# Two Helices Against a Strand-and-Helix Surface: A Case Study in Interface Substitution

The surface covered by this binder belongs to an FMN-binding domain-containing protein, and the sequence shown may be only one domain of it. One part is formed by strands and contributes Gly23, Ile24, Lys40, Thr42, Lys44, Ile49 and Gln52, with Asn22 in a neighboring loop. The other is a helix running from Ser64 through Met65, Arg71, Asp72, Leu75 and Arg79 to Val82. The surface is therefore mixed: nonpolar patches lie among lysines, arginines and a few acids.

Target sequence: MKKMLFILTFLINVLSFSALKNGIYSVEKKYDGNWSSFVKLTIKDGKIIGAQYDRRNQNGELFSMSQSSFRDVSLEISRNLVNTQNVNSVTGKDAKALSEFKELSNFLINKANNGEVGEFKM

The binder is a 65-residue minibinder that meets this surface with two helices. In the starting design, helix 1 placed Phe17 against the target helix and Phe28 against the strands. Helix 2 placed Glu46 and Asp49 near target Lys40, and Arg53 near target Asp54.

Starting design: QEEESEEAKQLLEQIEFYQEQYQVVKQFMQGDGQDNEEDQKIDKKELEDLQERIVFLIALLKKLQ

In silico complex, binder last:
Amino acid sequence: MKKMLFILTFLINVLSFSALKNGIYSVEKKYDGNWSSFVKLTIKDGKIIGAQYDRRNQNGELFSMSQSSFRDVSLEISRNLVNTQNVNSVTGKDAKALSEFKELSNFLINKANNGEVGEFKM
Amino acid sequence: QEEESEEAKQLLEQIEFYQEQYQVVKQFMQGDGQDNEEDQKIDKKELEDLQERIVFLIALLKKLQ
């Protein structure tokens, strides 16, 4: 009985180490040419309450402001994450954009699990 | 007549989503917020970026009408 209680208590504590620190997280990664892709996540009380995905050039101009098809993809994926709360369950019609979004978002979730709020570069 | 186009519906959904994100960030900053000045600057910049995106989308919607 005591060994079973200890094992259960240990498992509960291990799961607690996965608590996401509240904060706004961002990451950018070079995409192609003068563009970089970025994701921003707002995390509060263990939930992703905000998400943005886009690309920007060296002048800070957003790809979604000049490319309507990408704007739709960016919204679809971001909304899907907030609704599902699970990066790996997110769906979208642009497979390459979806794969990139998942890579960047998982990077930020890992940072949040480690309590590292901030802006990052991959 | 004055019927919503599919594009106008998509823009309205985009505007609504980012307005919700704006409120989320604003409430986060008013509540738990960041505890250091550098992270507070990041939060404030996020609000400004959201506002600019919303204004841009509203302008696009007005051009359709």

Both the structures and the verdicts on whether a substitution strengthened, weakened or left binding unchanged were computed, not measured. Each variant was compared with the reference, meaning the best design up to that point.

## 1. R53A

This variant shortened Arg53, on helix 2, to alanine. The predicted outcome of R53A was a loss of binding to the target. In the reference, Arg53 formed a salt bridge with target Asp54 and hydrogen bonds to target Gln52 and Ser64. The variant gave no reliable bound model, so its new contacts could not be read. Alanine has neither the charge nor the length to replace arginine, which probably explains the loss. The reference was unchanged.

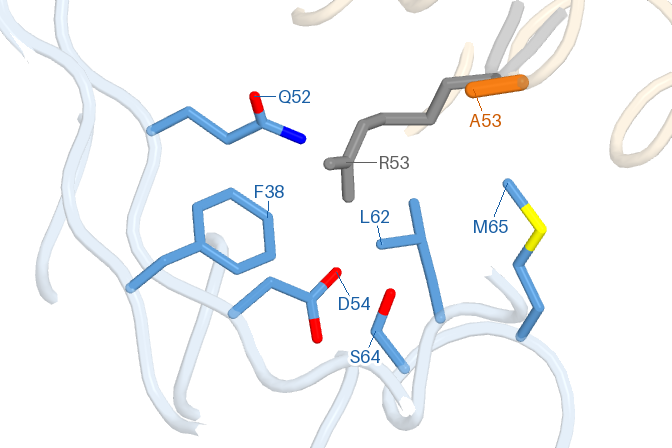
Close-up of R53A, with the old side chain in gray, the new one in orange and target residues, including Gln52, Asp54 and Ser64, in blue. In every panel, a dashed line is a polar contact in that particular model; the text counts only contacts that most of the models share.

## 2. R53I

Here the same Arg53 became isoleucine. Binding to the target under R53I was predicted to be preserved. The polar contacts with target Asp54, Gln52 and Ser64 disappeared, but Ile53 settled against target Leu62 and Met65. Elsewhere, binder Leu57 came to rest on target Arg71, while binder Lys45 approached target Arg56, a pairing of like charges. The likely reason for parity is that nonpolar bulk compensated for the lost polar contacts. The reference still carried Arg53.

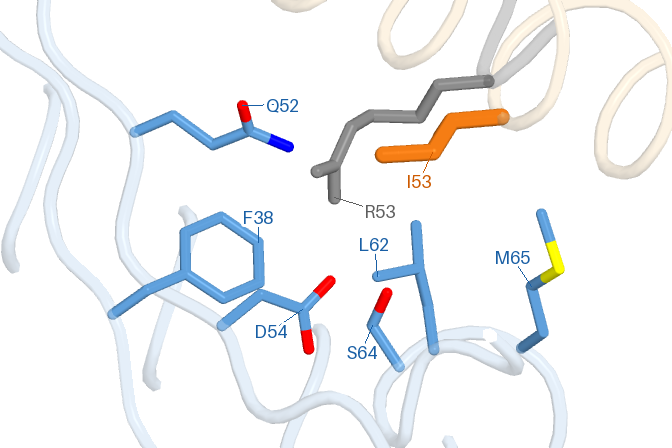
Close-up of R53I, showing position 53 with target Leu62, Met65 and Asp54.

## 3. E46L

This variant exchanged Glu46, on helix 2, for leucine. After E46L, the binder was expected to show a loss in affinity relative to the reference. Glu46 had made a salt bridge with target Lys40, a hydrogen bond to target Gln52 and a packing contact with target Ile24. No dependable bound model emerged for the variant. Leucine could still suit Ile24, but it cannot pair with a lysine, and that is the probable cost. Glu46 was kept.

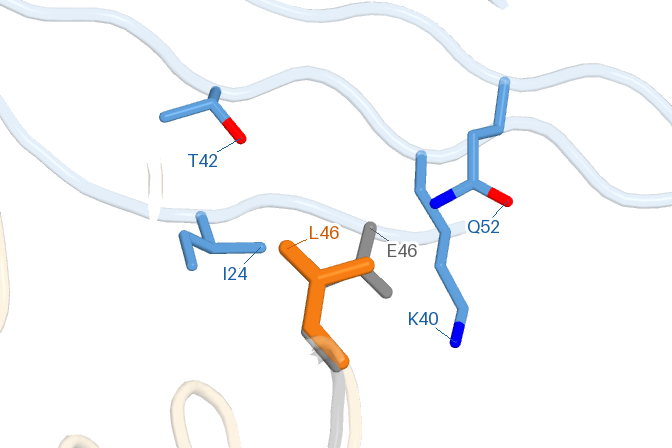
Close-up of E46L, with the variant laid onto the earlier design's pose near target Ile24, Lys40 and Gln52.

## 4. L50I/E52P

Two helix 2 residues changed together: Leu50 to isoleucine and Glu52 to proline. The predicted outcome of L50I/E52P was no real change in binding to the target. Leu50 had only grazed target Gln52, and Glu52 had only grazed target Met65; neither replacement made a lasting contact. Packing by binder Val25 and Asp43 on target Ile24, and by binder Ile42 on target Glu119, was also lost. The small original role of both side chains may explain the result, though the pair cannot show what either did alone. Neither was carried forward.

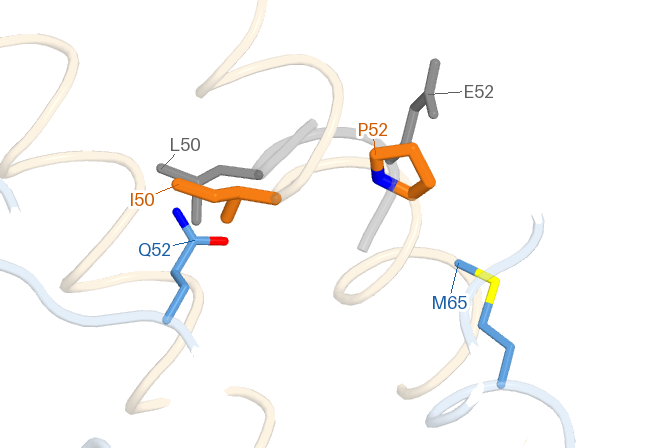
Close-up of L50I/E52P, showing both positions with target Gln52 and Met65.

## 5. Q27E

This variant converted Gln27, on helix 1, to glutamate. Binding to the target under Q27E was predicted to be improved. Gln27 had no lasting partner on the target, whereas Glu27 formed a salt bridge with target Lys44. Binder Phe17 also gained packing on target Val82, while binder Asp43 lost its contact with target Ile24. The new pairing of opposite charges is the likeliest source of the gain. Q27E was carried forward into the reference.

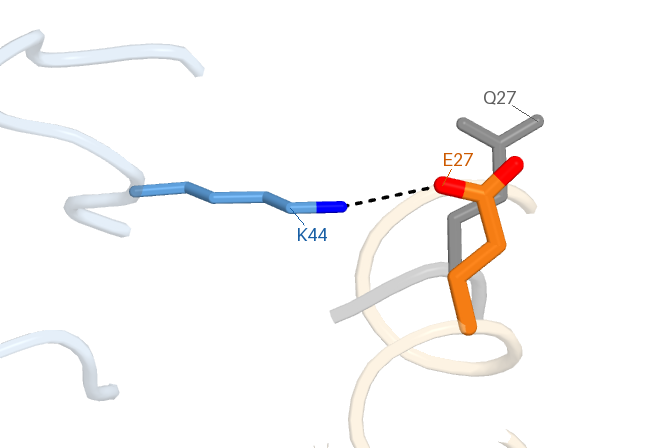
Close-up of Q27E, showing position 27 beside target Lys44.

## 6. L60F

This variant enlarged Leu60, near the end of helix 2, to phenylalanine. After L60F, the binder was expected to show a loss in affinity relative to the reference. Leu60 had lightly touched target Arg71; Phe60 packed on target Met65, and the whole pose moved. Binder Glu7 gained a salt bridge with target Arg71, and Gln10 gained packing on target Asp72. In exchange, the Glu13 salt bridge with target Arg79 was lost, as were contacts from Gln21 to target Gly50 and from Val25 to target Ile24. The larger ring may have forced this costly rearrangement. Leu60 stayed in the reference.

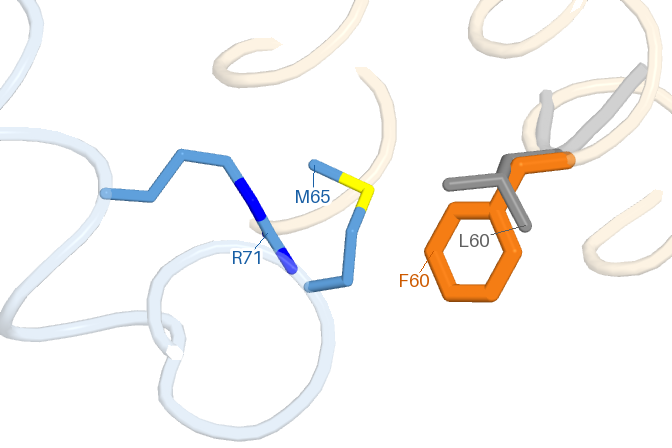
Close-up of L60F, with the old binder laid onto the new pose near target Met65 and Arg71.

## 7. L50Q

Leu50, on helix 2, was replaced alone, this time by glutamine. The predicted outcome of L50Q was a large loss of binding to the target. Leu50 made only slight contact with target Gln52, and the variant yielded no trustworthy bound model. Contacts with the target therefore do not explain so large an effect. A tentative inference is that this position needs a nonpolar side chain, since isoleucine had been tolerated there alongside E52P. Leu50 was retained.

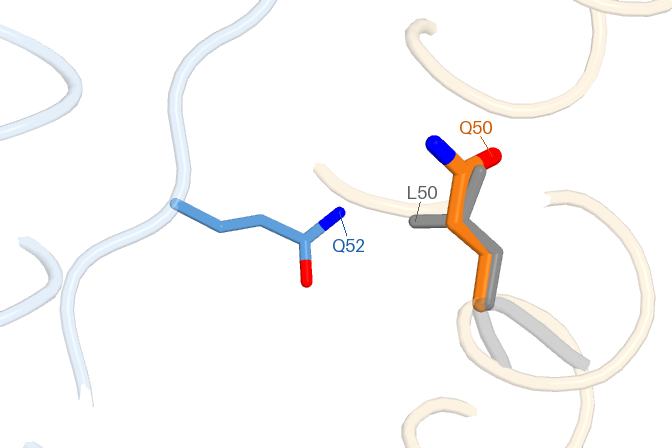
Close-up of L50Q, with the variant laid onto the earlier design's pose near target Gln52.

## 8. E13K/V24T

Two helix 1 residues changed: Glu13 to lysine and Val24 to threonine. Binding to the target under E13K/V24T was predicted to be strongly impaired. Glu13 had formed a salt bridge with target Arg79; Lys13 made only light contact with that residue and target Leu75. Thr24 still packed on target Ile49, as Val24 had. The binder's Glu27 also lost its salt bridge with target Lys44. Placing lysine near arginine plausibly contributed, but the two substitutions were not separated. Both were left out of the reference.

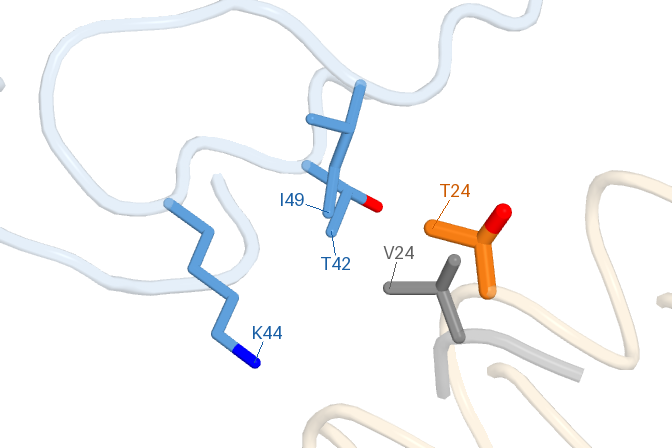
Close-up of the V24T part of the variant, showing position 24 with target Thr42, Lys44 and Ile49.

## 9. D43Y

Asp43, at the start of helix 2, became tyrosine. After D43Y, the binder was expected to show a large gain in affinity over the reference. Asp43 had scarcely met target Ile24, whereas Tyr43 packed firmly on it. Two hydrogen bonds also appeared elsewhere, from binder Gln21 to target Gln52 and from binder Asp32 to target Asn22. A large aromatic side chain suits a nonpolar isoleucine better than a small charged one, which probably underlies much of the gain. D43Y joined Q27E in the reference.

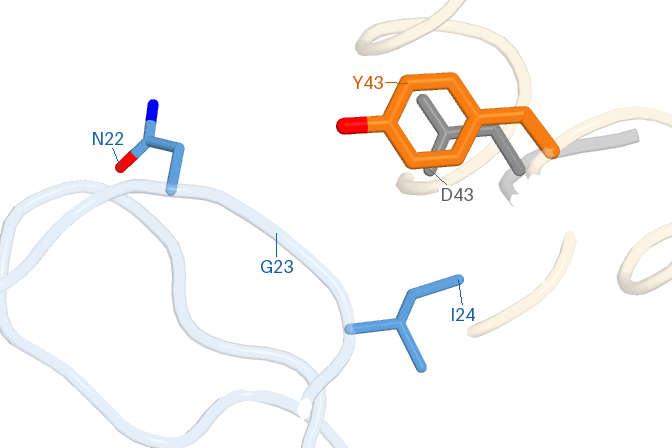
Close-up of D43Y, showing position 43 with target Ile24, Gly23 and Asn22.

## 10. Q10K

This variant changed Gln10, on helix 1, to lysine. The predicted outcome of Q10K was no real change in binding to the target. Gln10 had lightly touched target Asp72 and Leu75; Lys10 packed on Asp72 and formed a salt bridge with it. At the same time, binder Gln14 lost its hydrogen bond to that same aspartate. The gain and the loss may have canceled. The reference kept Gln10.

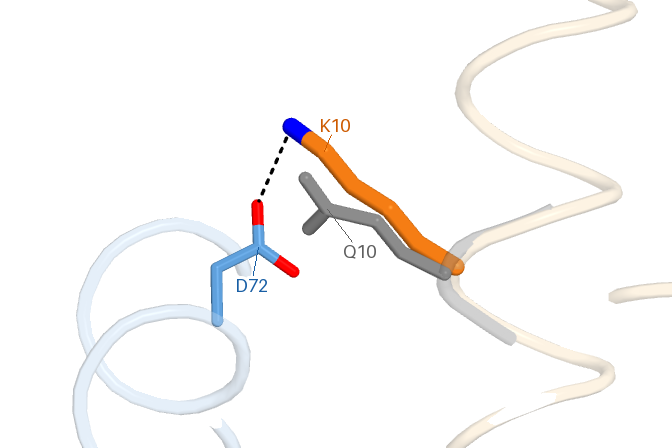
Close-up of Q10K, showing position 10 beside target Asp72.

## 11. V24Y

Val24, on helix 1, was enlarged to tyrosine. Binding to the target under V24Y was predicted to be strongly impaired. Val24 had packed on target Lys44 and Ile49, whereas Tyr24 kept only the contact with Ile49. The bulk of tyrosine was probably a poor fit where the compact valine had touched both residues. Val24 remained.

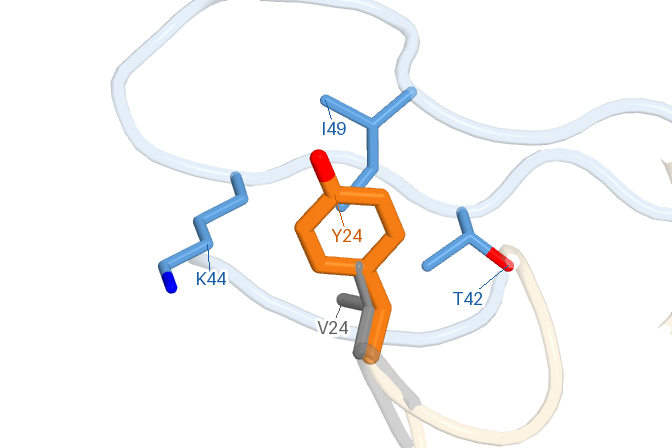
Close-up of V24Y, showing position 24 with target Thr42, Lys44 and Ile49.

## 12. F17L

Phe17, on helix 1, became leucine. After F17L, the binder was expected to show parity in affinity with the reference. Phe17 had packed on target Leu75, Ser78, Arg79 and Val82; Leu17 held only Arg79. The salt bridge from binder Glu13 to target Arg79 was lost, as were Gln14's contacts with target Arg71 and Asp72. New hydrogen bonds ran from Gln14 to target Arg79 and from Gln21 to target Thr42, which Gln21 also packed against. These new contacts may have offset the losses. Phe17 stayed in place.

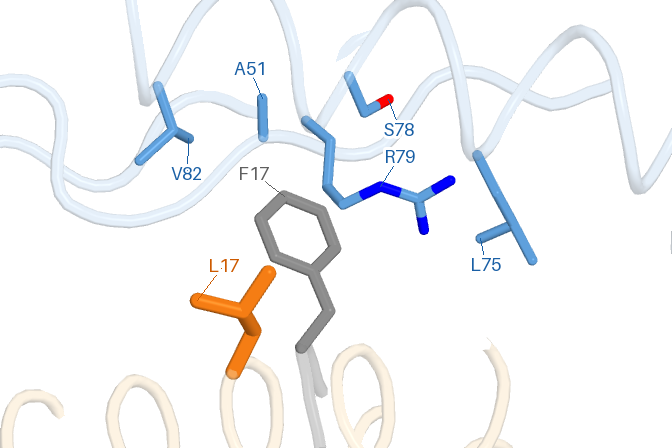
Close-up of F17L, showing position 17 with target Leu75, Ser78, Arg79 and Val82.

## 13. D32H

Asp32, in the loop between the helices, was changed to histidine. The predicted outcome of D32H was no real change in binding to the target. Asp32 had made a hydrogen bond to target Asn22, while His32 packed against that same residue. One modest contact apparently stood in for another. The reference retained Asp32.

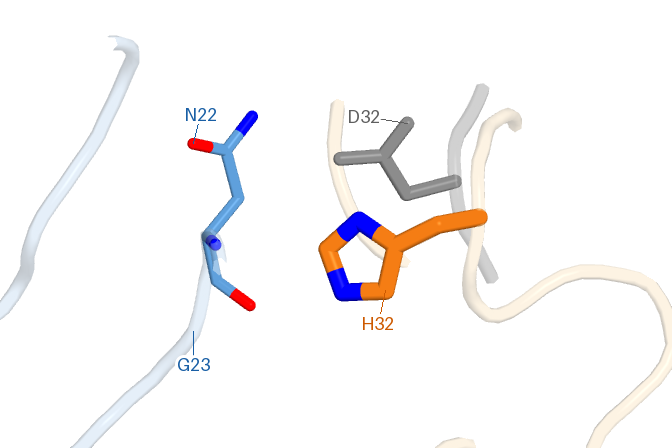
Close-up of D32H, showing position 32 with target Asn22 and Gly23.

## 14. L57F

This variant enlarged Leu57, on helix 2, to phenylalanine. Binding to the target under L57F was predicted to be preserved. Leu57 had lightly touched target Arg71, and Phe57 packed on it properly. Binder Gln14, however, lost its own packing on Arg71 and its hydrogen bond to target Asp72. The new contact may simply have replaced the old ones. Leu57 was kept.

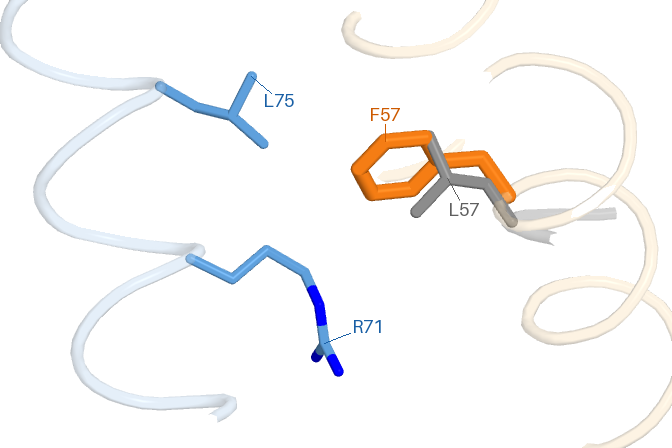
Close-up of L57F, showing position 57 with target Arg71 and Leu75.

## 15. F28Y

Phe28, near the end of helix 1, gained a hydroxyl group by becoming tyrosine. After F28Y, the binder was expected to show a large loss in affinity relative to the reference. Tyr28 still packed on target Gly23, Thr42 and Lys44, and it added hydrogen bonds to the backbone of target Ile43 and Lys44. It lost packing on target Asn22, and binder Gln21 lost its hydrogen bond to target Gln52. These contacts do not account for the size of the loss; the added polarity may be unwelcome here. Phe28 was retained.

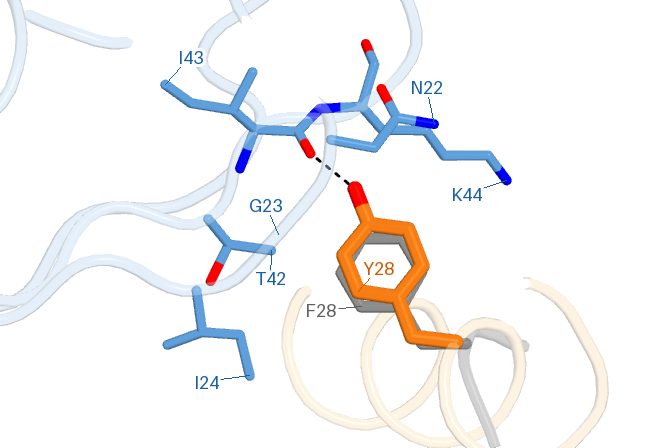
Close-up of F28Y, showing position 28 with target Gly23, Thr42, Ile43 and Lys44.

## 16. F17Q

Phe17, on helix 1, was replaced by glutamine. The predicted outcome of F17Q was no real change in binding to the target. Of the phenylalanine's contacts, Gln17 kept only the one with target Val82. Binder Gln14 again lost target Arg71 and Asp72, while Gln21 gained a hydrogen bond to target Thr42 and packing on Thr42 and Ile49. As with leucine, contacts gained nearby may have made up for those lost. The reference still had Phe17.

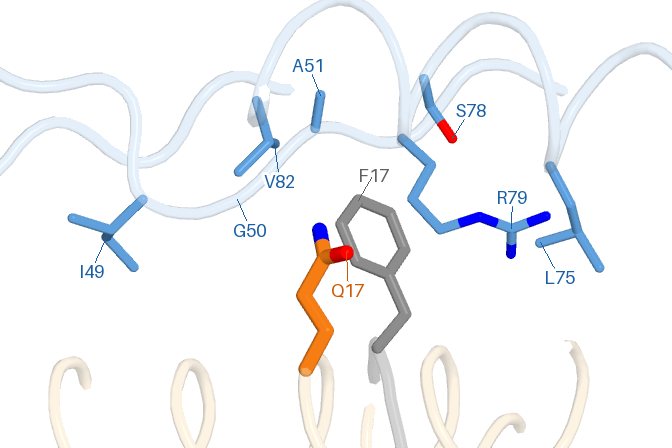
Close-up of F17Q, showing position 17 with target Leu75, Ser78, Arg79 and Val82.

## 17. Q10Y

Gln10, on helix 1, became tyrosine. Binding to the target under Q10Y was predicted to be preserved. Both side chains made only light contact with target Asp72 and Leu75. The tyrosine's extra size evidently found little additional surface, which fits the unchanged result. Gln10 remained.

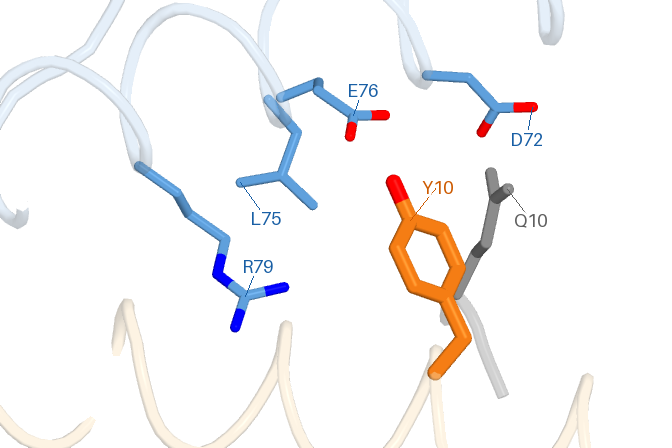
Close-up of Q10Y, showing position 10 with target Asp72, Leu75, Glu76 and Arg79.

## 18. E46R

Glu46, on helix 2, was changed to arginine, reversing its charge. After E46R, the binder was expected to show a loss in affinity relative to the reference. Arg46 kept the packing on target Ile24 and the hydrogen bond to target Gln52, and it packed on target Lys40, but the salt bridge with that lysine was gone. Binder Asp49 lost its salt bridge with Lys40 too, Gln21 its hydrogen bond to Gln52, and Gln14 its packing on target Arg71. Bringing a positive charge to a lysine is the probable fault. Glu46 was kept.

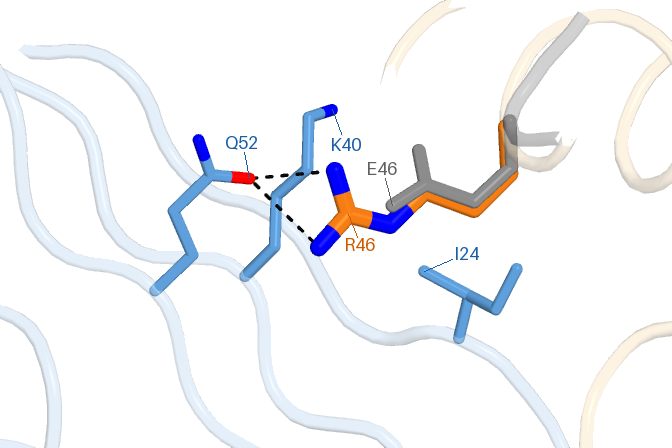
Close-up of E46R, showing position 46 with target Ile24, Lys40 and Gln52.

## 19. Q10K/Q14G

Two helix 1 residues changed: Gln10 to lysine and Gln14 to glycine. The predicted outcome of Q10K/Q14G was a gain in binding to the target. Lys10 packed on target Asp72 and formed a salt bridge with it. Gly14 gave up Gln14's hydrogen bond to Asp72 and its packing on target Arg71, keeping only a light touch on target Leu75. Binder Tyr18 now packed on Leu75, while binder Glu7 came near Asp72, an unfavorable match of charges. Q10K alone had brought no change, so the combination mattered; the smaller glycine may have made room for Tyr18, but Q14G was not tested alone. Both substitutions entered the reference.

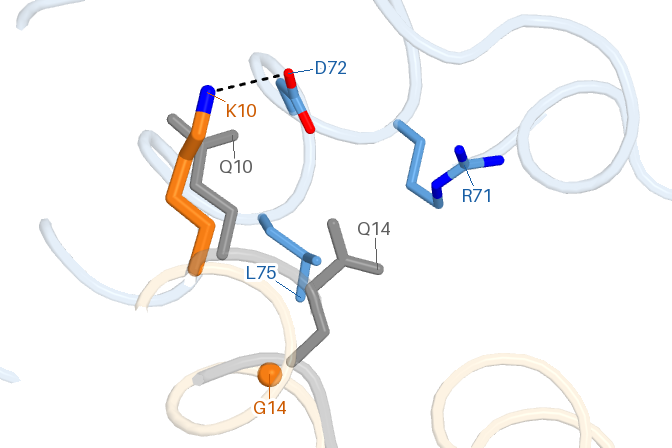
Close-up of Q10K/Q14G, showing positions 10 and 14 with target Arg71, Asp72 and Leu75.

## The final design

The last reference was the best design overall. It differed from the start by Q10K, Q14G, Q27E and D43Y, and its predicted advantage over the start was large.

Final design: QEEESEEAKKLLEGIEFYQEQYQVVKEFMQGDGQDNEEDQKIYKKELEDLQERIVFLIALLKKLQ

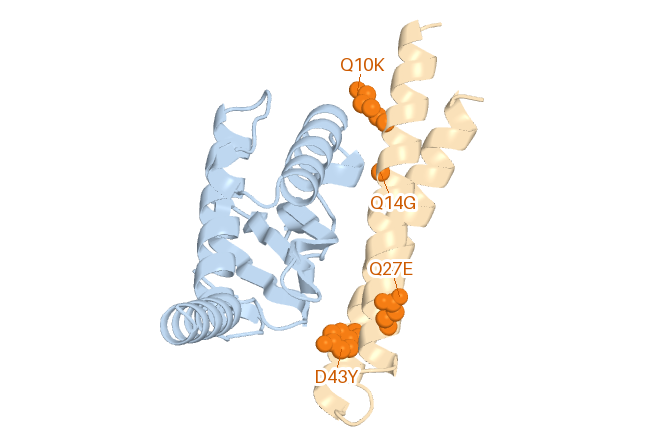
The whole final complex, with the target in pale blue, the binder in pale orange and the side chains that differ from the start as orange spheres.

## What this target wants from a binder

The predictions favor acids opposite the target's strand lysines. Glutamate at position 27 faces Lys44, and glutamate at 46 faces Lys40; both leucine and arginine at 46 were predicted to weaken binding. Glutamate at 13 pairs with Arg79, but the case for it is less certain, because E13K was tested only with V24T and F17L lost that salt bridge without a predicted penalty.

Against the nonpolar parts of the strands, the predictions favor tyrosine at 43 on Ile24, phenylalanine rather than tyrosine at 28, and compact valine rather than tyrosine at 24. Threonine at 24 remains unresolved. At 53, either arginine, with its polar contacts, or isoleucine, with its nonpolar bulk, was acceptable, while alanine was not. Leucine is favored over glutamine at 50 and over phenylalanine at 60.

Facing the target helix, lysine at 10 is favored together with glycine at 14, but not demonstrably by itself. Positions 17, 32 and 57 tolerated the changes tried, so they offer freedom more than leverage.

The broader lesson is to match charge and size to the local surface, and to avoid positive charge near the lysines and excess bulk in tight places. A new contact is not a gain in itself: several variants acquired one and were predicted to bind no better, often while neighboring contacts were lost.